Side-chain changes in a nanobody designed against ZBT109_0891

The target is the UPF0102 protein ZBT109_0891 from Pseudomonadota.

Target sequence: MGTLPARPSDTGPAHISVVTPPPLPAPRGRALGQRMETLACRYLERHGLQLRTRNHHARYGELDLVMTDRDTCVFVEVRYRQHSQHGSPFDSVTPRKQQRLILAAQHYLMQHALDMPCRFDIIGLSGTVQAPDITWMRHAFDAC

Starting nanobody, numbered sequentially along the chain: EVQLVESGGGLVQAGGSLRLSCVASGIILKGRVLAWYRQPPGNERDWVATIWMSYKVYADSVKGRFTVSRDNAKNTLYLQMNSLEPEDTATYYCWDYLSDIWGQGTLVTVSS

Modelled complex:
């Protein structure tokens, strides 16, 4: 009868006591936005879309992601919202922003000589970078 | 030479309707991004609506009351304005994004 020595009760990393953190600073602009775009891109790729371009610049606007879904060119707006009392992710895409997206989309199609169907999608992210809550709205502002 | 000519403005009572037209020459409107803007008296030009292919986008102040459309056979852009309010009083302009050409404008006056 050999009794093994008692193992330390701590068999994993020590739990760090959660202290009420100070208020988070304002989101850091470009670095956080690029991480959110990468998460959105990976999510869409897992759902069968293929990346064409990121961060396409046009005179009146910018396209976050340009993707292909079979024979359709998909312009994707990526929205990240920290904890907020606002509604769904598409509540943050104003009509003025939608107009600018249309302008940038026409610029993209013309510049690349593309004659294919297209649509606009929104990827909304909330929560933390490590565990985001992702919402995908297809045909996000086609009111027709 | 590219020209855009607006028409259909006038005096109308609150709650009334008007249809504005923008006839283009020198370009073909099909497939283009086209927009309506308005300039209220003493104010800057404000965006109203944009049309591209089947996409139509409206400023919040006109959504549900105004409808943008295009007749490709007539090479004409339209703005149907319903339930007009005095704050809709403005000179209305059409705009072609690709050429960056504006029309001369048509005045809409909405009386209370």
């Amino acid at each position: 009868m050999g009794t093994l020595p008692a193992r330390p009760s701590d068999t994993g990393p020590a739990h760090i006591s959660v202290v009420t953190p100070p208020p988070l600073p304002a989101p850091r602009g470009r670095a956080l936005g690029q991480r959110m775009e990468t998460l959105a891109c990976r999510y869409l790729e897992r759902h069968g879309l293929q990346l064409r371009t990121r961060n396409h610049h046009a005179r009146y606007g910018e396209l976050d992601l340009v993707m292909t879904d079979r024979d359709t060119c998909v312009f994707v707006e990526v929205r990240y919202r920290q904890h907020s009392q606002h509604g769904s992710p598409f509540d943050s895409v104003t009509p003025r922003k939608q107009q600018r997206l249309i302008l940038a989309a026409q610029h993209y199609l013309m510049q690349h000589a593309l004659d294919m169907p297209c649509r606009f999608d929104i990827i909304g992210l909330s929560g933390t970078v490590q565990a985001p809550d992702i919402t995908w709205m297809r045909h996000a502002f086609d009111a027709c | 030479e590219v020209q855009l000519v607006e028409s259909g403005g006038g005096l109308v009572q609150a709650g009334g309707s008007l249809r504005l037209s923008c006839v283009a020459s020198g370009i073909i409107l099909k497939g283009r991004v086209l927009a309506w803007y308005r300039q209220p008296p003493g104010n800057e030009r404000d965006w109203v609506a944009t049309i591209w292919m089947s996409y139509k986008v409206y400023a919040d102040s006109v959504k549900g009351r105004f409808t943008v459309s295009r007749d490709n056979a007539k090479n004409t852009l339209y703005l149907q304005m319903n339930s007009l309010e005095p704050e809709d009083t403005a000179t209305y302009y059409c705009w072609d994004y690709l050429s960056d050409i504006w029309g001369q404008g048509t005045l809409v006056t909405v009386s209370s």

All structures and binding outcomes described here are computational predictions rather than measurements.

When introduced into the starting nanobody, Y97R is predicted to impair binding. The binder's Tyr97, in CDR3, rests against Tyr60 in a target loop and Leu103 in a target helix. The arginine mutant cannot be placed reliably, so its contacts are unknown, but a flexible, charged chain is plausibly a poor substitute for a ring on this largely nonpolar patch. The starting design is retained.

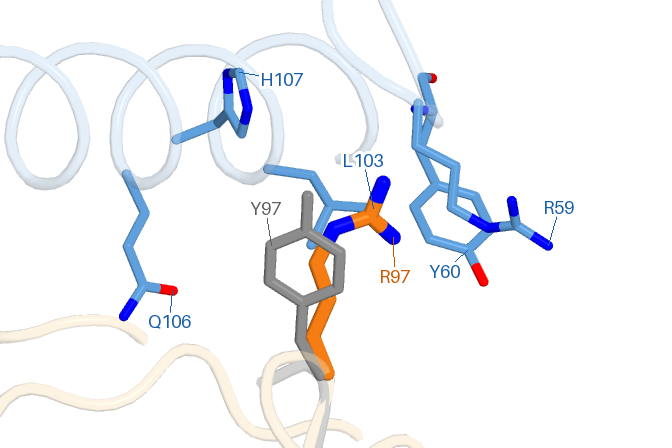
Y97R overlaid on the earlier pose, with the old side chain in gray, the new one in orange and target residues, including Tyr60 and Leu103, in blue. Only one of the repeated predictions is pictured each time, with dashes for its possible hydrogen bonds; the description keeps to bonds found in a majority of the models.

Modelling of the CDR2 edits M53R and K56I places this mutant far above the starting design. Whereas Met53 has no stable contact, Arg53 hydrogen bonds to the backbone of target Met116 and lies against Cys118, a reach that suits its long side chain tipped with hydrogen bond donors. Binder position 56 exchanges contact with target Cys144 for a glancing approach to Asp142. In CDR3, Trp95 gains contact with target Tyr60, and Tyr97 bonds to the backbone of target Leu103. Arg53 looks the likelier contributor, although this pair cannot establish that. Both edits are carried forward.

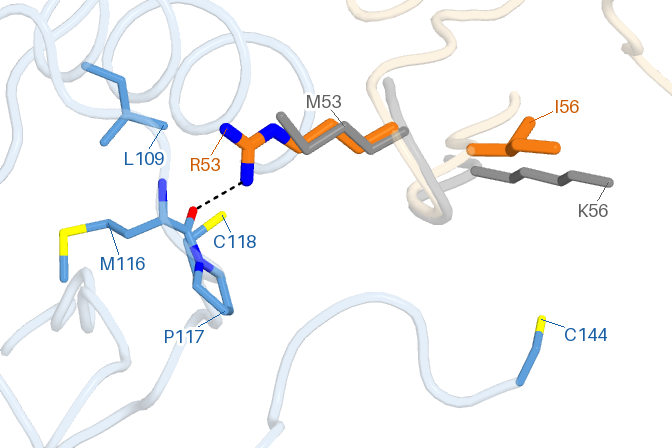
M53R and K56I with target Met116, Cys118 and Cys144.

Should S54N and V57F be made in CDR2, recognition of the target is expected to deteriorate. Ser54 has no persistent partner, and Asn54 only grazes target Ala143 and Cys144. Val57 sits against target Pro95 and Gln98, while Phe57 keeps Gln98 and reaches Ile102 and Phe141 instead. CDR3 gains contacts with target Arg59, but in the binder's framework Tyr37 loses its hydrogen bond to target Gln99, and Trp47 leaves target Pro95 and Arg96. The larger ring may tilt the nanobody off this end of the helix.

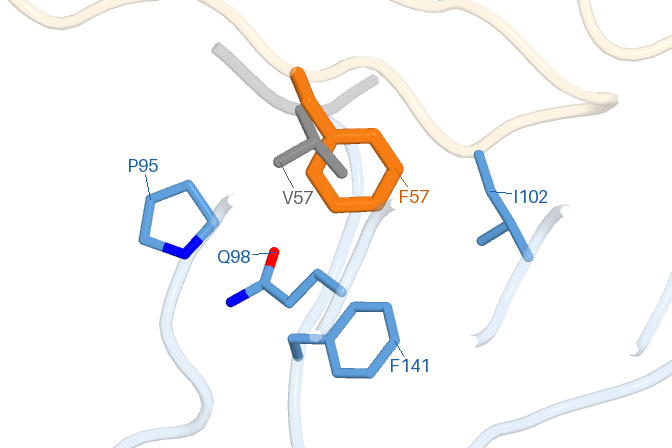
V57F with target Pro95, Gln98, Ile102 and Phe141.

The mutant carrying T50A and R53I is predicted to lose much of the affinity of the best design so far. In CDR2, Thr50 touches and hydrogen bonds to target Gln99, while Arg53 bonds to the target backbone at Met116. Neither nonpolar replacement can make such a side-chain bond, which may explain why no dependable complex emerges.

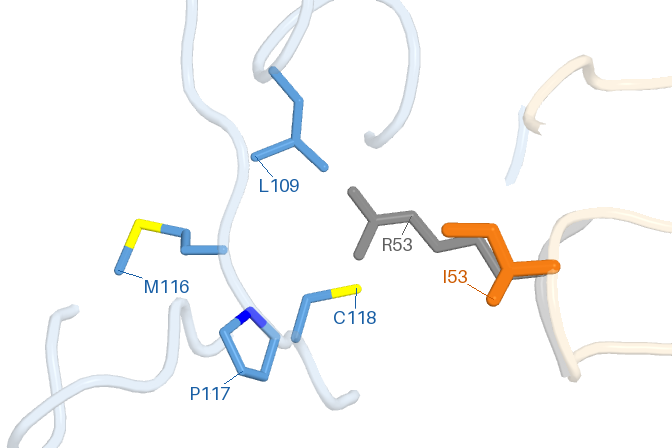
R53I overlaid on the earlier pose, near target Met116 and Cys118.

Introducing S54D has essentially no effect on predicted binding. Unlike the serine, Asp54 lies against target Ala143 and forms a backbone-to-backbone hydrogen bond with Cys144. These added contacts at the end of the target chain bring no evident benefit, and the edit is not kept.

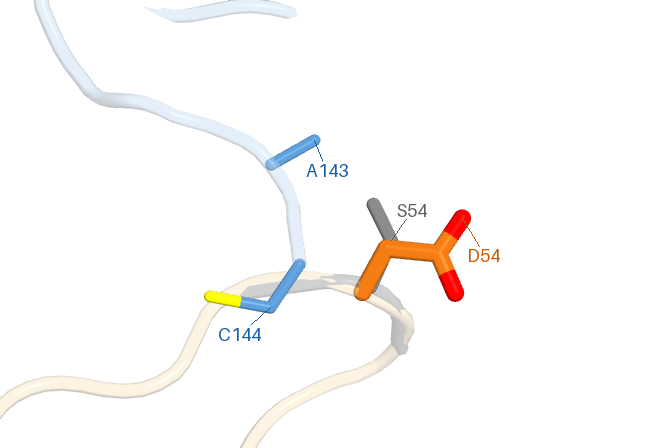
S54D beside target Ala143 and Cys144.

Modelling of T50S with R53N puts the mutant far below the best design so far. Ser50 retains a hydroxyl but only brushes target Gln99, without the threonine's hydrogen bond. Asn53 keeps neither of the arginine's contacts with target Met116 and Cys118. Binder Tyr55 also parts from target Asp142, and Tyr97 loses its bond to target Leu103. Polarity alone appears insufficient at one or both edited positions, where shape and reach probably matter too.

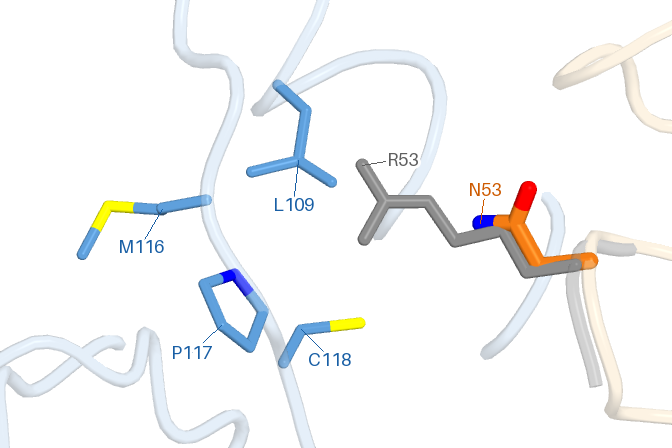
R53N with target Leu109, Met116, Pro117 and Cys118.

If G31E and T50K are made together, recognition is predicted to deteriorate sharply. Gly31, in CDR1, lies just within reach of target Gln106, and Thr50 bonds to target Gln99. The mutant has no trustworthy bound arrangement. Both edits put a long, charged side chain in place of a small residue, so either could crowd the target helix.

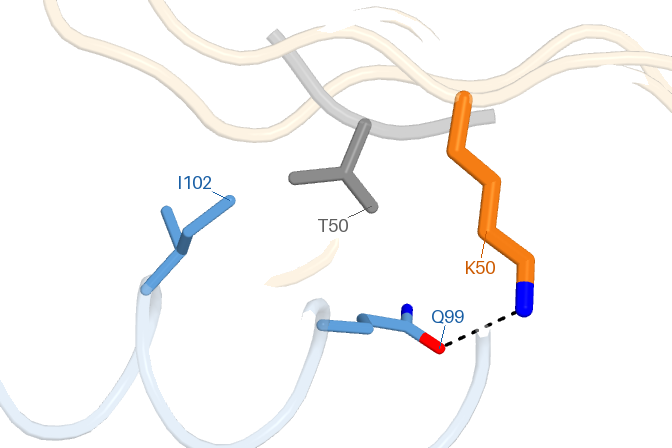
T50K with target Gln99 and Ile102.

The mutant combining W52V and I56K is expected to suffer a large loss of affinity. Binder Trp52 spans Ile102, Ala105, Gln106 and Leu109 on the target helix and Cys118 and Phe120 on a strand, whereas Ile56 scarcely meets target Asp142. The new contacts cannot be assigned reliably. Valine is too small to cover the same surface, and K56I merely restores the starting residue, so loss of the tryptophan is the more plausible cause.

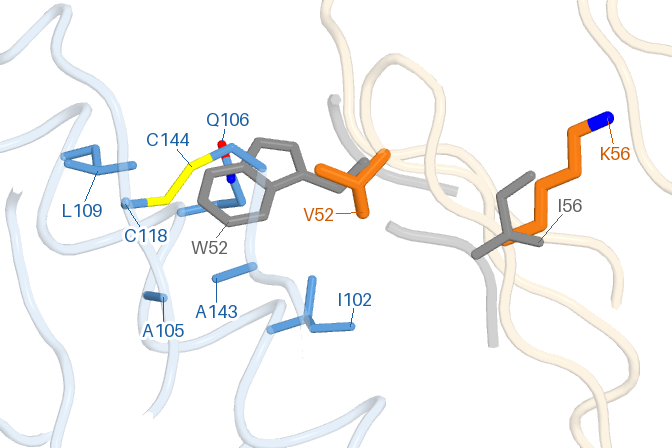
W52V and I56K with target Ile102, Gln106, Leu109, Cys118 and Cys144.

When introduced alone, G31L greatly impairs predicted binding. The marginal contact of binder Gly31 with target Gln106 does not explain so large an effect, and the mutant yields no reliable complex to inspect. Glycine may permit a CDR1 conformation, or a close approach to the target, that leucine prevents.

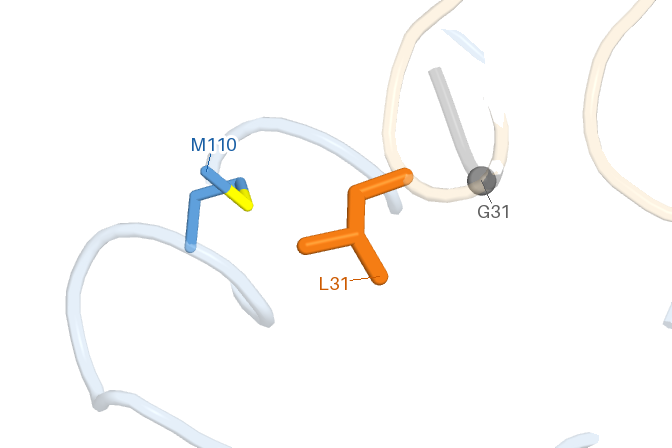
G31L beside target Met110.

The prediction for R53G with Y55D falls far below that for the best design so far. Arg53 engages target Met116 and Cys118, and its CDR2 neighbour Tyr55 lies against target Phe120, Phe141 and Asp142. The mutant's placement is uncertain. Glycine removes the arginine's reach, while aspartate would bring a negative charge to two aromatic rings and another acid, so both edits may contribute.

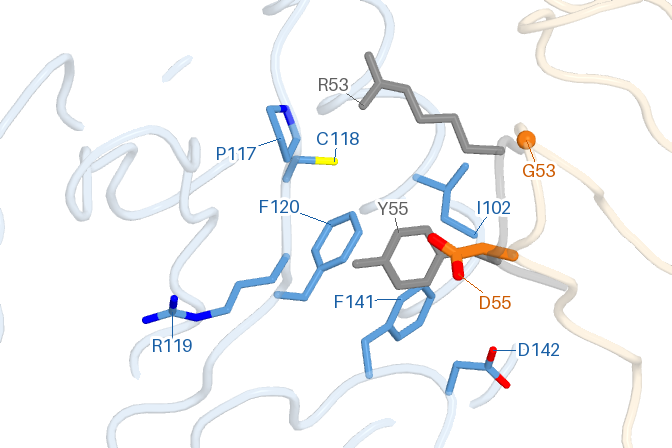
R53G and Y55D overlaid on the earlier pose, near target Cys118, Phe120, Phe141 and Asp142.

Should R53A be made by itself, recognition is expected to worsen greatly. Alanine cannot reproduce the arginine's side-chain bond to target Met116 and offers little surface to Cys118, and no convincing bound structure is found. This single edit isolates Arg53 as important to the design, and suggests that its removal contributes to the losses in the earlier double mutants at this position.

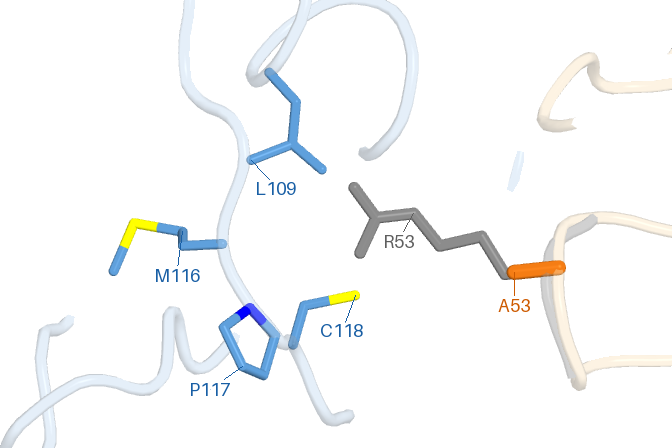
R53A overlaid on the earlier pose, near target Met116 and Cys118.

The Y97F mutant is predicted to gain affinity. Without the hydroxyl, binder residue 97 gives up its hydrogen bond to the backbone of target Leu103, yet the ring stays against Tyr60, Leu103 and Gln106 and now also meets His107. The backbone of binder Gly31 gains a bond to target Gln106. The hydroxyl thus seems dispensable, and its removal may let the ring settle better in this setting. The mutant becomes the best design so far.

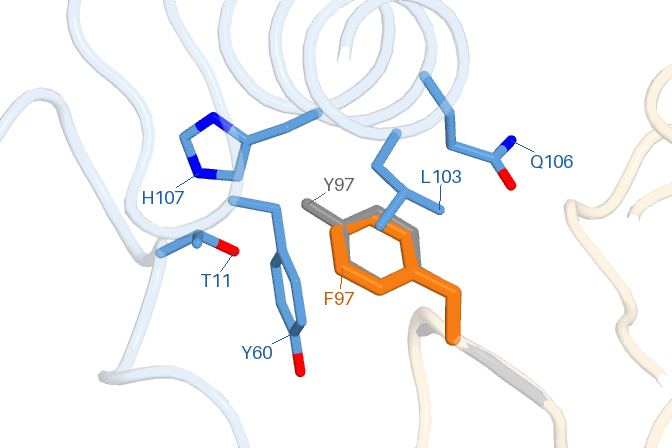
Y97F with the earlier binder overlaid on the new pose, near target Tyr60, Leu103, Gln106 and His107.

When introduced together, V33A and F97Y improve predicted binding further. In CDR1, Ala33 keeps the backbone hydrogen bond to target Gln106 but sheds the valine's packing against Ile102, Leu103 and Gln106. The restored Tyr97 stays on target Tyr60 and Leu103, leaves Gln106 and His107, and gains packing and a backbone hydrogen bond with Arg59. Binder Tyr55 now reaches target Ile102, while Gly31 loses its new bond. Both edits are carried forward. Because the result differs from the design preceding Y97F only by V33A, alanine is favored over valine when residue 97 is tyrosine, perhaps because it leaves room for the neighbouring rings to settle.

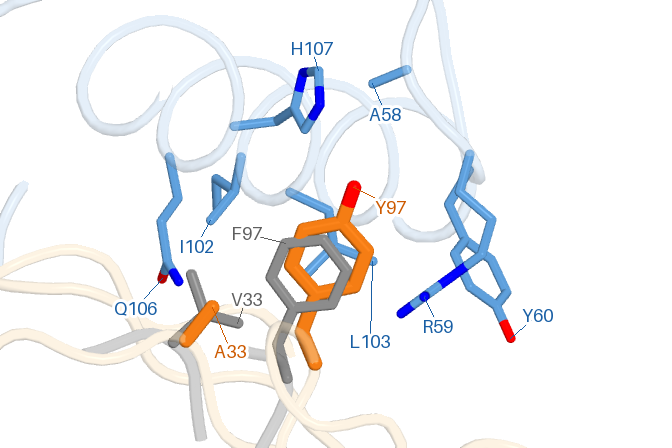
V33A and F97Y with target Arg59, Tyr60, Ile102, Leu103 and Gln106.

Modelling of S54Y places it about level with the best design so far. Binder Ser54 now skims target Ala143 and Cys144, and the tyrosine rests on Ala143 alone. As with aspartate, closer contact here makes little difference, which suggests a peripheral position. Serine is retained.

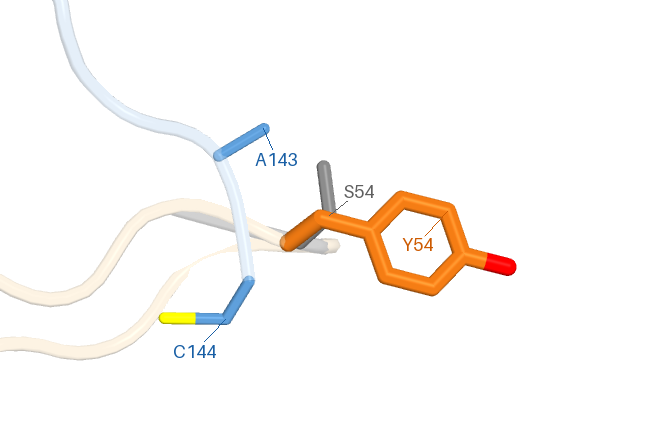
S54Y beside target Ala143 and Cys144.

If Y97H is made, recognition is expected to continue largely unaltered. Binder His97 preserves the packing against target Tyr60 and Leu103 and trades the tyrosine's contacts with Arg59 for a hydrogen bond to Gln106. The exchange may be roughly even, with a flat ring as the feature common to the tolerated residues. Tyr97 stays.

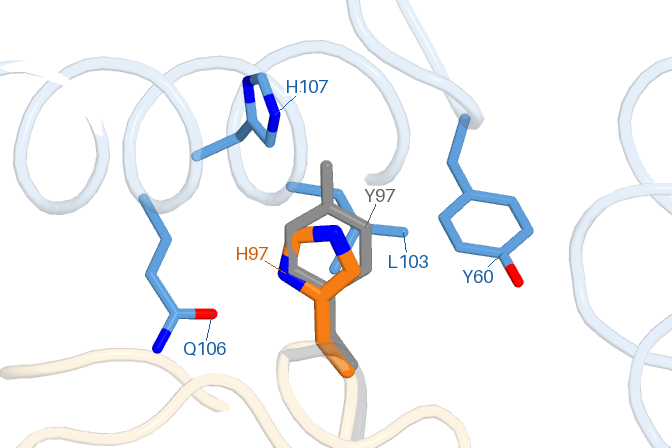
Y97H with the earlier binder overlaid on the new pose, near target Tyr60, Leu103 and Gln106.

The mutant bearing T50S and Y55K is predicted to bind far more weakly. Binder Tyr55 by now contacts target Ile102, Phe120, Phe141 and Ala143 and hydrogen bonds to the backbone of Cys118, while Thr50 still bonds to target Gln99. No secure placement is obtained for the mutant. Lysine seems ill suited to the tyrosine's hydrophobic surroundings, but T50S also appears in an earlier large loss, so responsibility cannot be assigned to one edit.

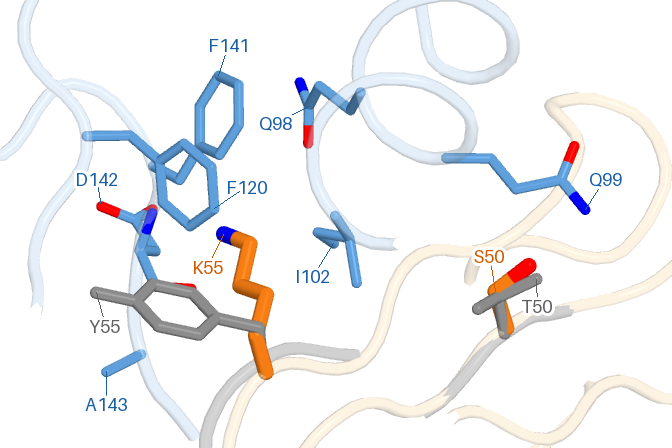
T50S and Y55K overlaid on the earlier pose, near target Gln99, Ile102, Phe120 and Phe141.

Introducing G31Y with L98R severely impairs modelled binding. Binder Gly31 makes only slight contact with target Gln106, and Leu98, in CDR3, lies against target Gln106 and Met110. The mutant's contacts are unresolved. Arginine may disturb the nonpolar contact with methionine, although the G31L result suggests that bulk at position 31 could suffice. Neither edit is kept.

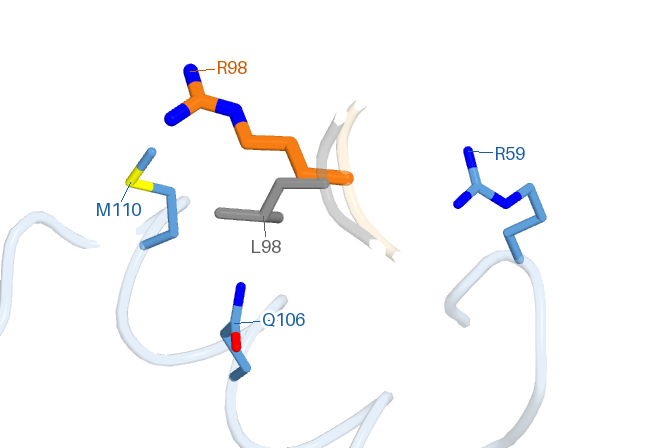
L98R overlaid on the earlier pose, near target Arg59, Gln106 and Met110.

The best design overall carries V33A, M53R and K56I. Its interface is modelled with confidence, and it is predicted to bind far better than the starting nanobody.

Final sequence: EVQLVESGGGLVQAGGSLRLSCVASGIILKGRALAWYRQPPGNERDWVATIWRSYIVYADSVKGRFTVSRDNAKNTLYLQMNSLEPEDTATYYCWDYLSDIWGQGTLVTVSS

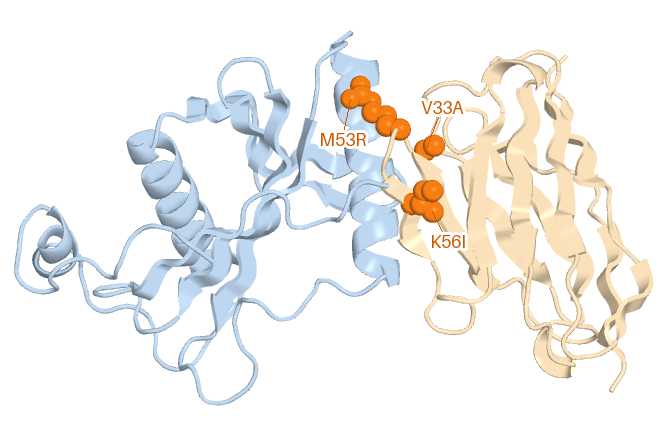
The final complex, with the target in pale blue, the binder in pale orange and the side chains changed by V33A, M53R and K56I as orange spheres.

Against this target, the predictions favor a binder whose CDR2 covers the hydrophobic surface shared by the helix and strand. Large aromatic side chains, Trp52 and Tyr55, occupy the region around target Ile102 and Phe120, and the long donor Arg53 reaches the target backbone at Met116. Binder Thr50 and Tyr37 hydrogen bond to target Gln99, while Trp47 and the compact Val57 hold the helix near target Pro95. Of these binder residues, only Arg53 is tested by a single edit, and the case for the others rests on contacts or paired edits.

Elsewhere in the binder, the predictions favor a ring at position 97 against target Tyr60 and Leu103, supported by Trp95 and by Leu98 on target Met110, together with small CDR1 residues, Gly31 and Ala33. Position 54 tolerates aspartate or tyrosine without benefit. They disfavor shortening Arg53, enlarging Gly31 and placing arginine at 97. With less certainty, they also disfavor replacing Thr50, shrinking Trp52, enlarging Val57 and introducing charge at 55 or 98.